Client: What is the target?

Consultant: Antitermination protein Q from Escherichia phage lambda, which helps RNA polymerase read through terminators.

Client: Here is the target sequence: MRLESVAKFHSPKSPMMSDSPRATASDSLSGTDVMAAMGMAQSQAGFGMAAFCGKHELSQNDKQKAINYLMQFAHKVSGKYRGVAKLEGNTKAKVLQVLATFAYADYCRSAATPGARCRDCHGTGRAVDIAKTELWGRVVEKECGRCKGVGYSRMPASAAYRAVTMLIPNLTQPTWSRTVKPLYDALVVQCHKEESIADNILNAVTR

And the starting minibinder: NEELEQAFADFHNSKMKKLRELAEQMGDSEEELAELAGAIEAMVFAEMVMLVILQTQGPDAALPLIKKFLGMSKDELLAASRETLKAI

The two are predicted to dock like this:
Amino acid sequence: MRLESVAKFHSPKSPMMSDSPRATASDSLSGTDVMAAMGMAQSQAGFGMAAFCGKHELSQNDKQKAINYLMQFAHKVSGKYRGVAKLEGNTKAKVLQVLATFAYADYCRSAATPGARCRDCHGTGRAVDIAKTELWGRVVEKECGRCKGVGYSRMPASAAYRAVTMLIPNLTQPTWSRTVKPLYDALVVQCHKEESIADNILNAVTR
Amino acid sequence: NEELEQAFADFHNSKMKKLRELAEQMGDSEEELAELAGAIEAMVFAEMVMLVILQTQGPDAALPLIKKFLGMSKDELLAASRETLKAI
């Protein structure tokens, strides 16, 4: 079983075939078996399970758990990043909290998130092919070049930069880009890595 | 916390409705595009600040903040969000 199936199973908006007995297929799981598998995955991959469940808006509690895991990671690796490593401990903790919260929101980004729609295609994934439109004398569409047909983009790191400047007013954008943004990007990447670990464990325990 | 979940949803739905209305009325002028971009930025920034308060101070601090933000204009929301971050 994969995390995508868990989202469909738990989503109140997704139809679930739980009113019929699971017959005999080894790949078919009952609601009780799914809950047991999720409990095991939560025990072995707590961060990734919380990150995925919070992303799919199953509860604010899962979002808080995921951000707390991400804070633990941020503290662990913070010594590698010059822009935060030497900060006074109280200021450092606040900066890491802002970075982790904004990085988690970036990981959660979808077409439904405010401002996530690709600014070139406005969420359609399509763009006007100007050259072909002029050639054919009618509107010709192509895949949007900015989002590659996805219809949304990652959150701009500028939002995280602006938030951090409320705590470190003298931080310039070039210094941010060299000494702090690499940590922000690592936090976003870590959410995806932990989700993949949880997905693999869930599949392994349900094999 | 069901009340907290509803407060986040109320904020999101209210601001998304205002953004859709603005986008439907919007032309292509530089001023109109800047107003829409500013409204989107203020909403996104405020939601992130609400999450920071939830993480640092808990639901009892976050809930009244979210309800306060719900009634704010674009410029009020951005200013209040910045002051909230400075105060953590």

Where do they meet?

Consultant: On a mostly helical surface. The binder's second helix lays Phe45 and Met48 against target Phe102, pairs Glu41 with target Arg162, and hydrogen-bonds through Gln55 to the backbone of target Gln64. Its fourth helix covers target Met166. Every structure here is computed, and every outcome reflects a predicted score for the interface rather than a measurement. Each trial mutates the template, meaning the best design so far.

Client: What happens with M48G, M50A and Q55N?

Consultant: Predicted affinity falls, so the start remains the template. Glycine gives up Met48's packing against target Phe102 and Ala105, while Asn55 still hydrogen-bonds to target Gln64 but leaves Ile67. Binder position 50 has no lasting contact either way. Lost packing is a plausible cause, though this trial isolates no mutation.

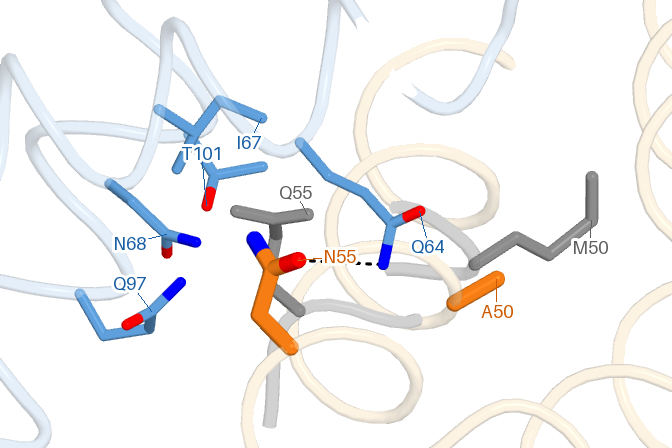
Q55N and M50A with target Gln64, Ile67 and Thr101, showing old side chains in gray, new ones in orange and target residues in blue. Each close-up shows one of several predicted models, with close polar atoms joined by dashes; only those that persist from model to model count as bonds in the text.

Client: And M43I, L54S and T56F?

Consultant: The score is about level, and the template stays. Phe56 reaches target Ala93 and Lys94 as well as Gln97, but Ser54 only grazes target Gln64, where leucine packed. Binder position 43 stays out of contact. The pose shifts, and gains may offset losses.

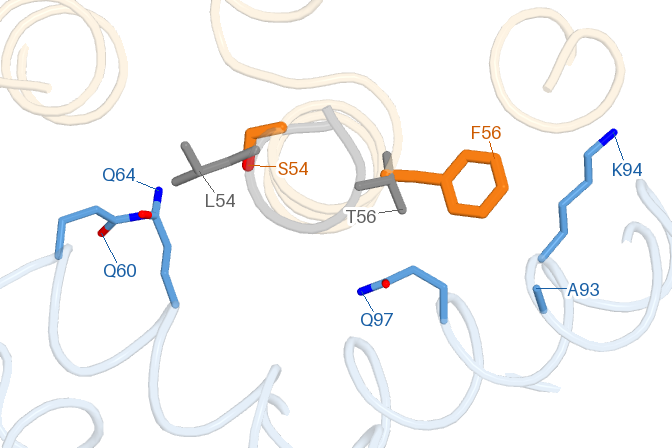
T56F and L54S with target Gln64, Ala93, Lys94 and Gln97.

Client: What about V44Y?

Consultant: The calculation favors it, and it becomes the template. In the binder's second helix, valine hardly reaches target Met155, whereas tyrosine rests against target Ala105 and Ala159. The larger ring probably fills space over those small side chains.

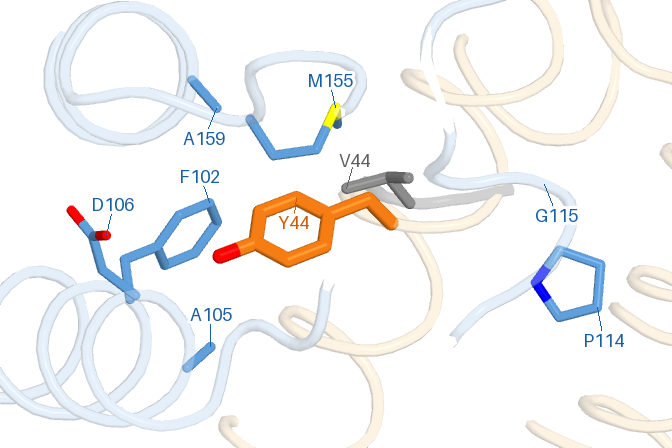
V44Y with target Ala105, Met155 and Ala159.

Client: How does L78F fare?

Consultant: Predicted affinity is essentially unchanged, so it is not kept. The ring, in the fourth helix, meets target Arg162 where leucine had no stable contact, but an added contact need not bring an advantage.

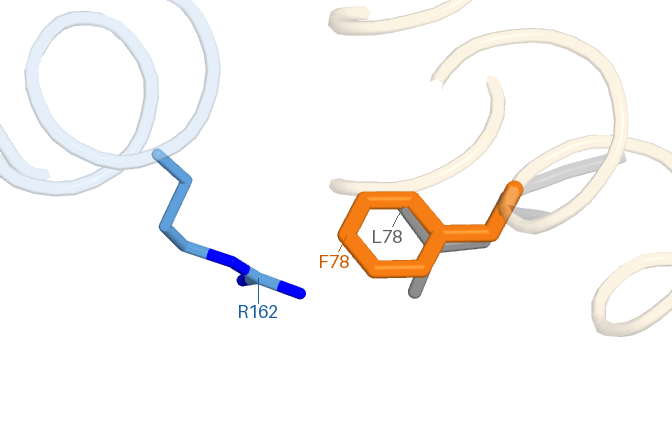
L78F with target Arg162.

Client: And Q55N alone?

Consultant: It roughly ties with the template, which stays. The shorter amide still hydrogen-bonds to target Gln64 but gives up packing against Gln64, Ile67 and Gln97. Glutamine's extra length seems dispensable here.

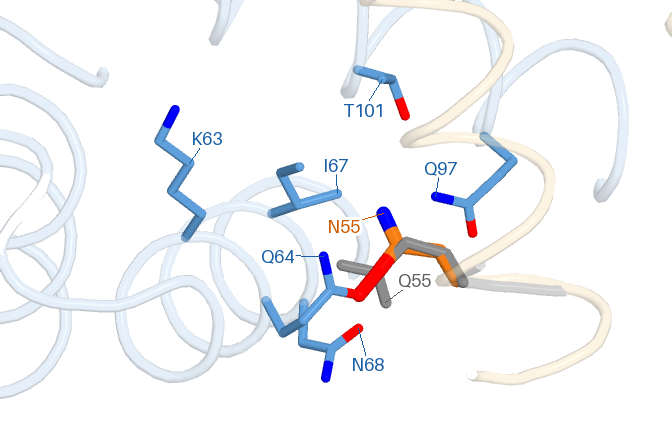
Q55N with target Gln64, Ile67 and Gln97.

Client: What does E41V do?

Consultant: Predicted affinity falls sharply. Valine touches target Phe102 and Ala159 but cannot replace the salt bridge to Arg162. The pose shifts, and binder Phe45 and Met48 both leave target Phe102. The charge pair probably helps hold the second helix in place.

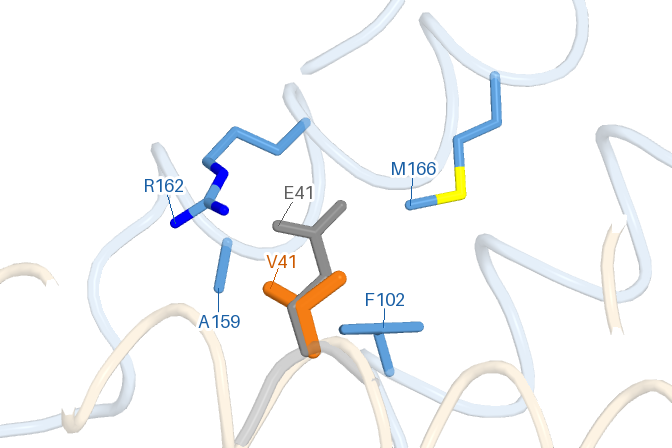
E41V with target Phe102, Ala159 and Arg162, the old binder overlaid on the new pose.

Client: What about R20K?

Consultant: It is superior by the score and is carried forward. Neither arginine nor lysine at this first-helix position holds a steady contact with the target, so the contacts do not explain the gain.

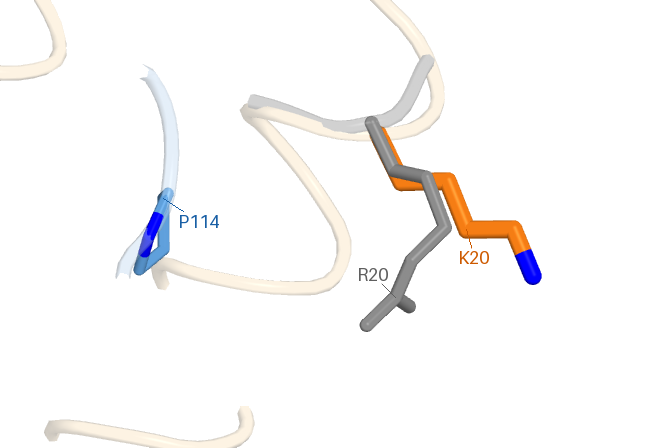
R20K with target Pro114.

Client: And M48G by itself?

Consultant: The calculation disfavors it. Methionine lies against target Phe102 and Ala105, while glycine merely skims Thr101 and Phe102. With the rest of this template unchanged, removing the side chain probably leaves that nonpolar patch poorly covered.

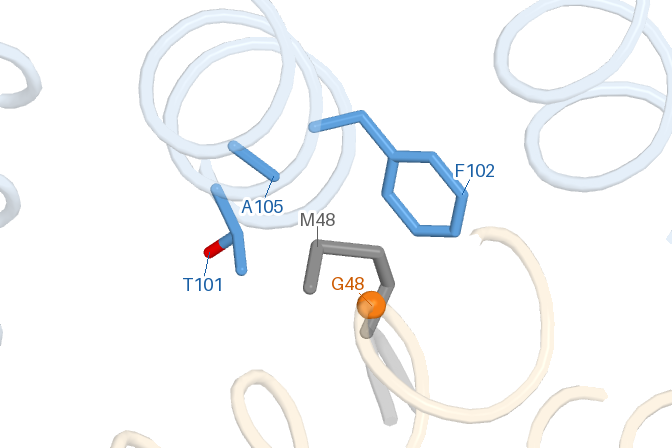
M48G with target Thr101, Phe102 and Ala105.

Client: How about F45V?

Consultant: It is far inferior by the score. Phenylalanine spans target Phe102, Arg162 and Ala163, whereas valine keeps only Phe102. The binder shifts, and its Val52 and Leu85 lose target Val98 and Ala163, respectively. In this setting, the ring appears to support the surrounding packing.

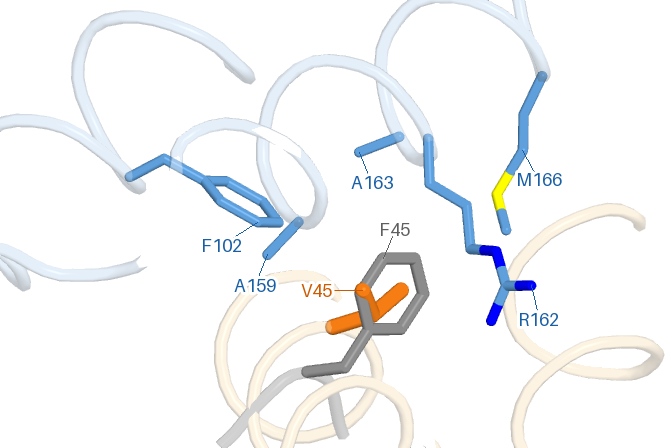
F45V with target Phe102, Arg162 and Ala163.

Client: What comes of V49T, Q55N and L78F together?

Consultant: Predicted affinity falls. Asn55 loses glutamine's bond to the backbone of target Gln64 and only brushes Ile67, Asn68 and Gln97. Binder positions 49 and 78 have no firm contact before or after. The bridge from binder Glu41 to target Arg162 also disappears, which may matter, but no single mutation can be blamed.

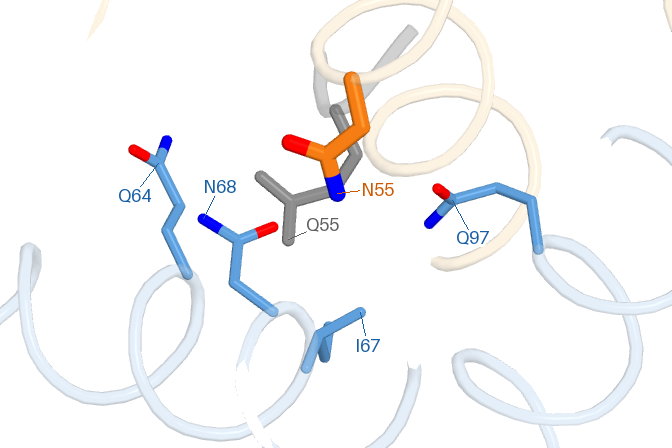
Q55N with target Gln64, Ile67, Asn68 and Gln97.

Client: And I40N, Y44F and M48L?

Consultant: This set is disfavored by the calculation. Asn40 keeps target Gly115 but loses Pro114, the ring at binder position 44 moves from target Met155 to Arg109 and Thr113, and Leu48 retains methionine's partners while adding target Met155. Binder Glu41 again loses its salt bridge, possibly outweighing the new packing.

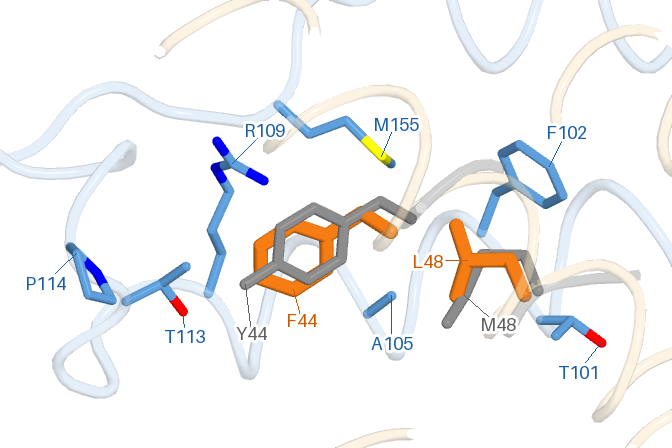
Y44F and M48L with target Phe102, Arg109, Thr113 and Met155.

Client: What about V52L?

Consultant: Predicted affinity falls steeply. Valine sits against target Val98 and Thr101, while leucine meets Gln97 instead, and nearby binder Gln55 loses its hold on target Gln64 and Ile67. The spot seems too tight for a longer side chain.

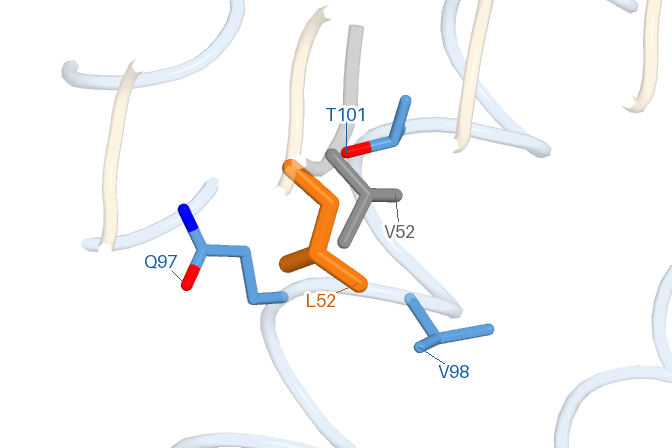
V52L with target Gln97, Val98 and Thr101.

Client: What happens when F45V, M48G and Q55N are combined?

Consultant: Predicted affinity rises, and all three enter the template. In a shifted pose, Val45 lies against target Ala159, Arg162 and Met166, leaving Phe102, which binder Gly48 scarcely touches. Asn55 trades its bond to target Gln64 for one to Asn68 and keeps Ile67. Singly, two of these mutations were disfavored and one was neutral. Perhaps shrinking them together lets the helix settle in a way no single change allows.

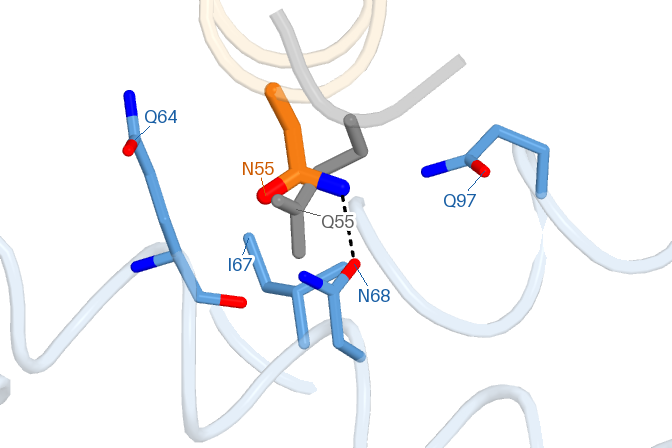
Q55N with target Gln64, Ile67 and Asn68.

Client: And G38E, V49T and L78F?

Consultant: The result is slightly superior by the score, and all three are kept. Glu38 forms a salt bridge to target Arg162 where glycine made no contact. Phe78 leans on that arginine as leucine did, and binder position 49 still only grazes target Phe102. The new charge pair is a plausible contributor, though it is not tested alone.

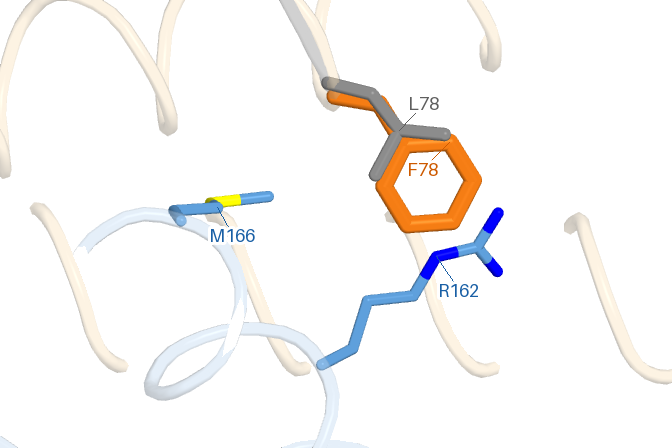
L78F with target Arg162 and Met166.

Client: How do V45Y, G48L and R82I fare?

Consultant: The calculation strongly disfavors them. Tyr45 and Leu48 both press against target Phe102, and the tyrosine hydrogen-bonds to the backbone of target Ala163, while binder Ile82 largely lets go of target Met166. The pose shifts, breaking the bridge from binder Glu38 to target Arg162 and the bond from binder Glu41 to target Ser158. Restored bulk may pry the helix away from those polar partners.

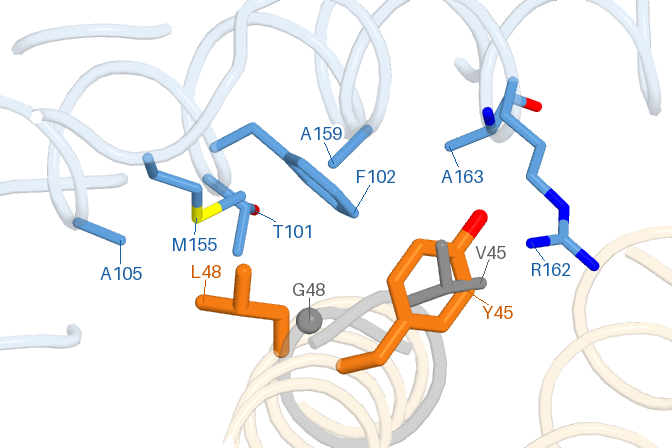
V45Y and G48L with target Phe102, Ala105, Ala159 and Ala163.

Client: What about Y44F alone?

Consultant: Predicted affinity holds about steady, and tyrosine stays. Phenylalanine keeps target Arg109 and adds Met155 and Pro156 as the pose shifts. That suggests the ring matters more than its hydroxyl.

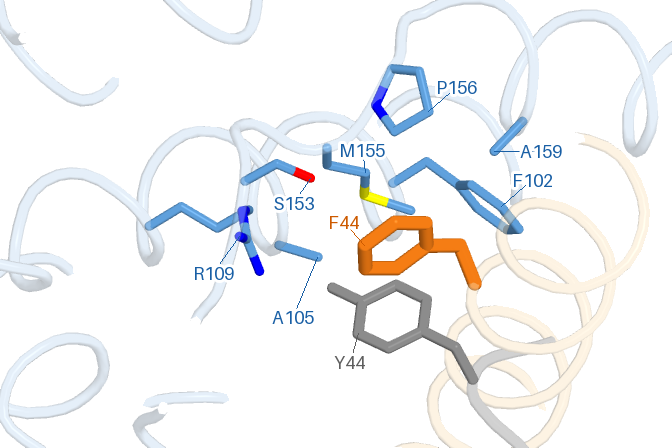
Y44F with target Arg109, Met155 and Pro156.

Client: And T49F, V52F and F78T?

Consultant: That variant is far inferior by the score. In the template, Thr49 skims target Phe102, Val52 rests on target Thr101, and Phe78 meets target Arg162. The variant cannot be placed reliably, so its contacts are unknown. Crowding at binder position 52 would fit the V52L result, but remains a guess.

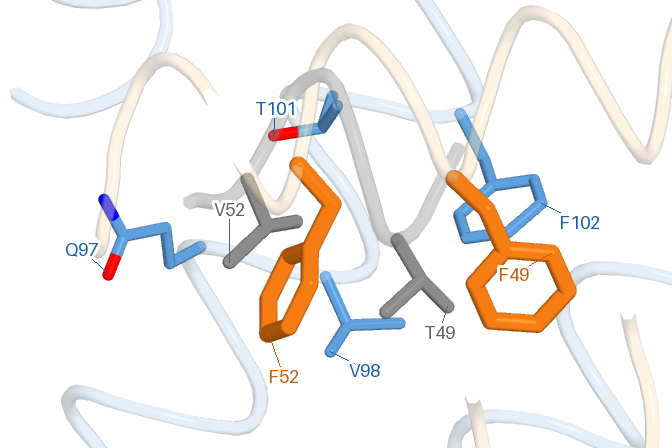
V52F and T49F with target Val98, Thr101 and Phe102.

Client: What does K20Q do?

Consultant: The calculation has no real preference, so lysine stays. Neither side chain engages the target consistently, and new contacts from binder Glu5 and Leu54 to target Gln60 bring no evident benefit.

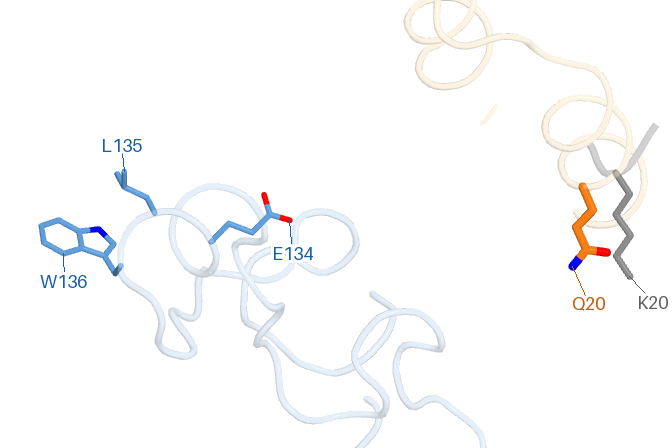
K20Q with target Glu134, Leu135 and Trp136.

Client: Which design is best overall?

Consultant: The one carrying R20K, G38E, V44Y, F45V, M48G, V49T, Q55N and L78F. It is far superior to the start by the score, and its interface is predicted with confidence.

Its sequence is: NEELEQAFADFHNSKMKKLKELAEQMGDSEEELAELAEAIEAMYVAEGTMLVILNTQGPDAALPLIKKFLGMSKDELFAASRETLKAI

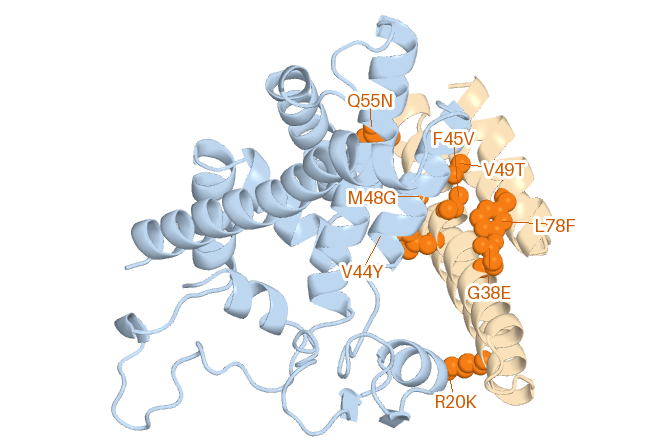
The whole final complex, with the target pale blue, the binder pale orange and side chains that differ from the start as orange spheres.

Client: So what does this target want from a binder?

Consultant: The predictions favor a second helix that offers acidic side chains to target Arg162, most clearly Glu41, with Glu38 as possible support. They favor an aromatic ring at binder position 44, near target Arg109, and a compact valine at 52, against target Thr101. An amide at binder position 55 supplies hydrogen bonds around target Gln64, Asn68 and Gln97. The fourth helix adds packing, with Phe78 on target Arg162, Arg82 on target Met166, and Leu85 on target Val98 and Ala163.

Binder positions 45 and 48 are best chosen together, since valine and glycine are favored as a pair alongside Asn55. By these calculations, the things to avoid are shrinking only one of that pair, restoring bulk to both along with R82I, replacing the acid at 41 with a nonpolar side chain, and enlarging position 52.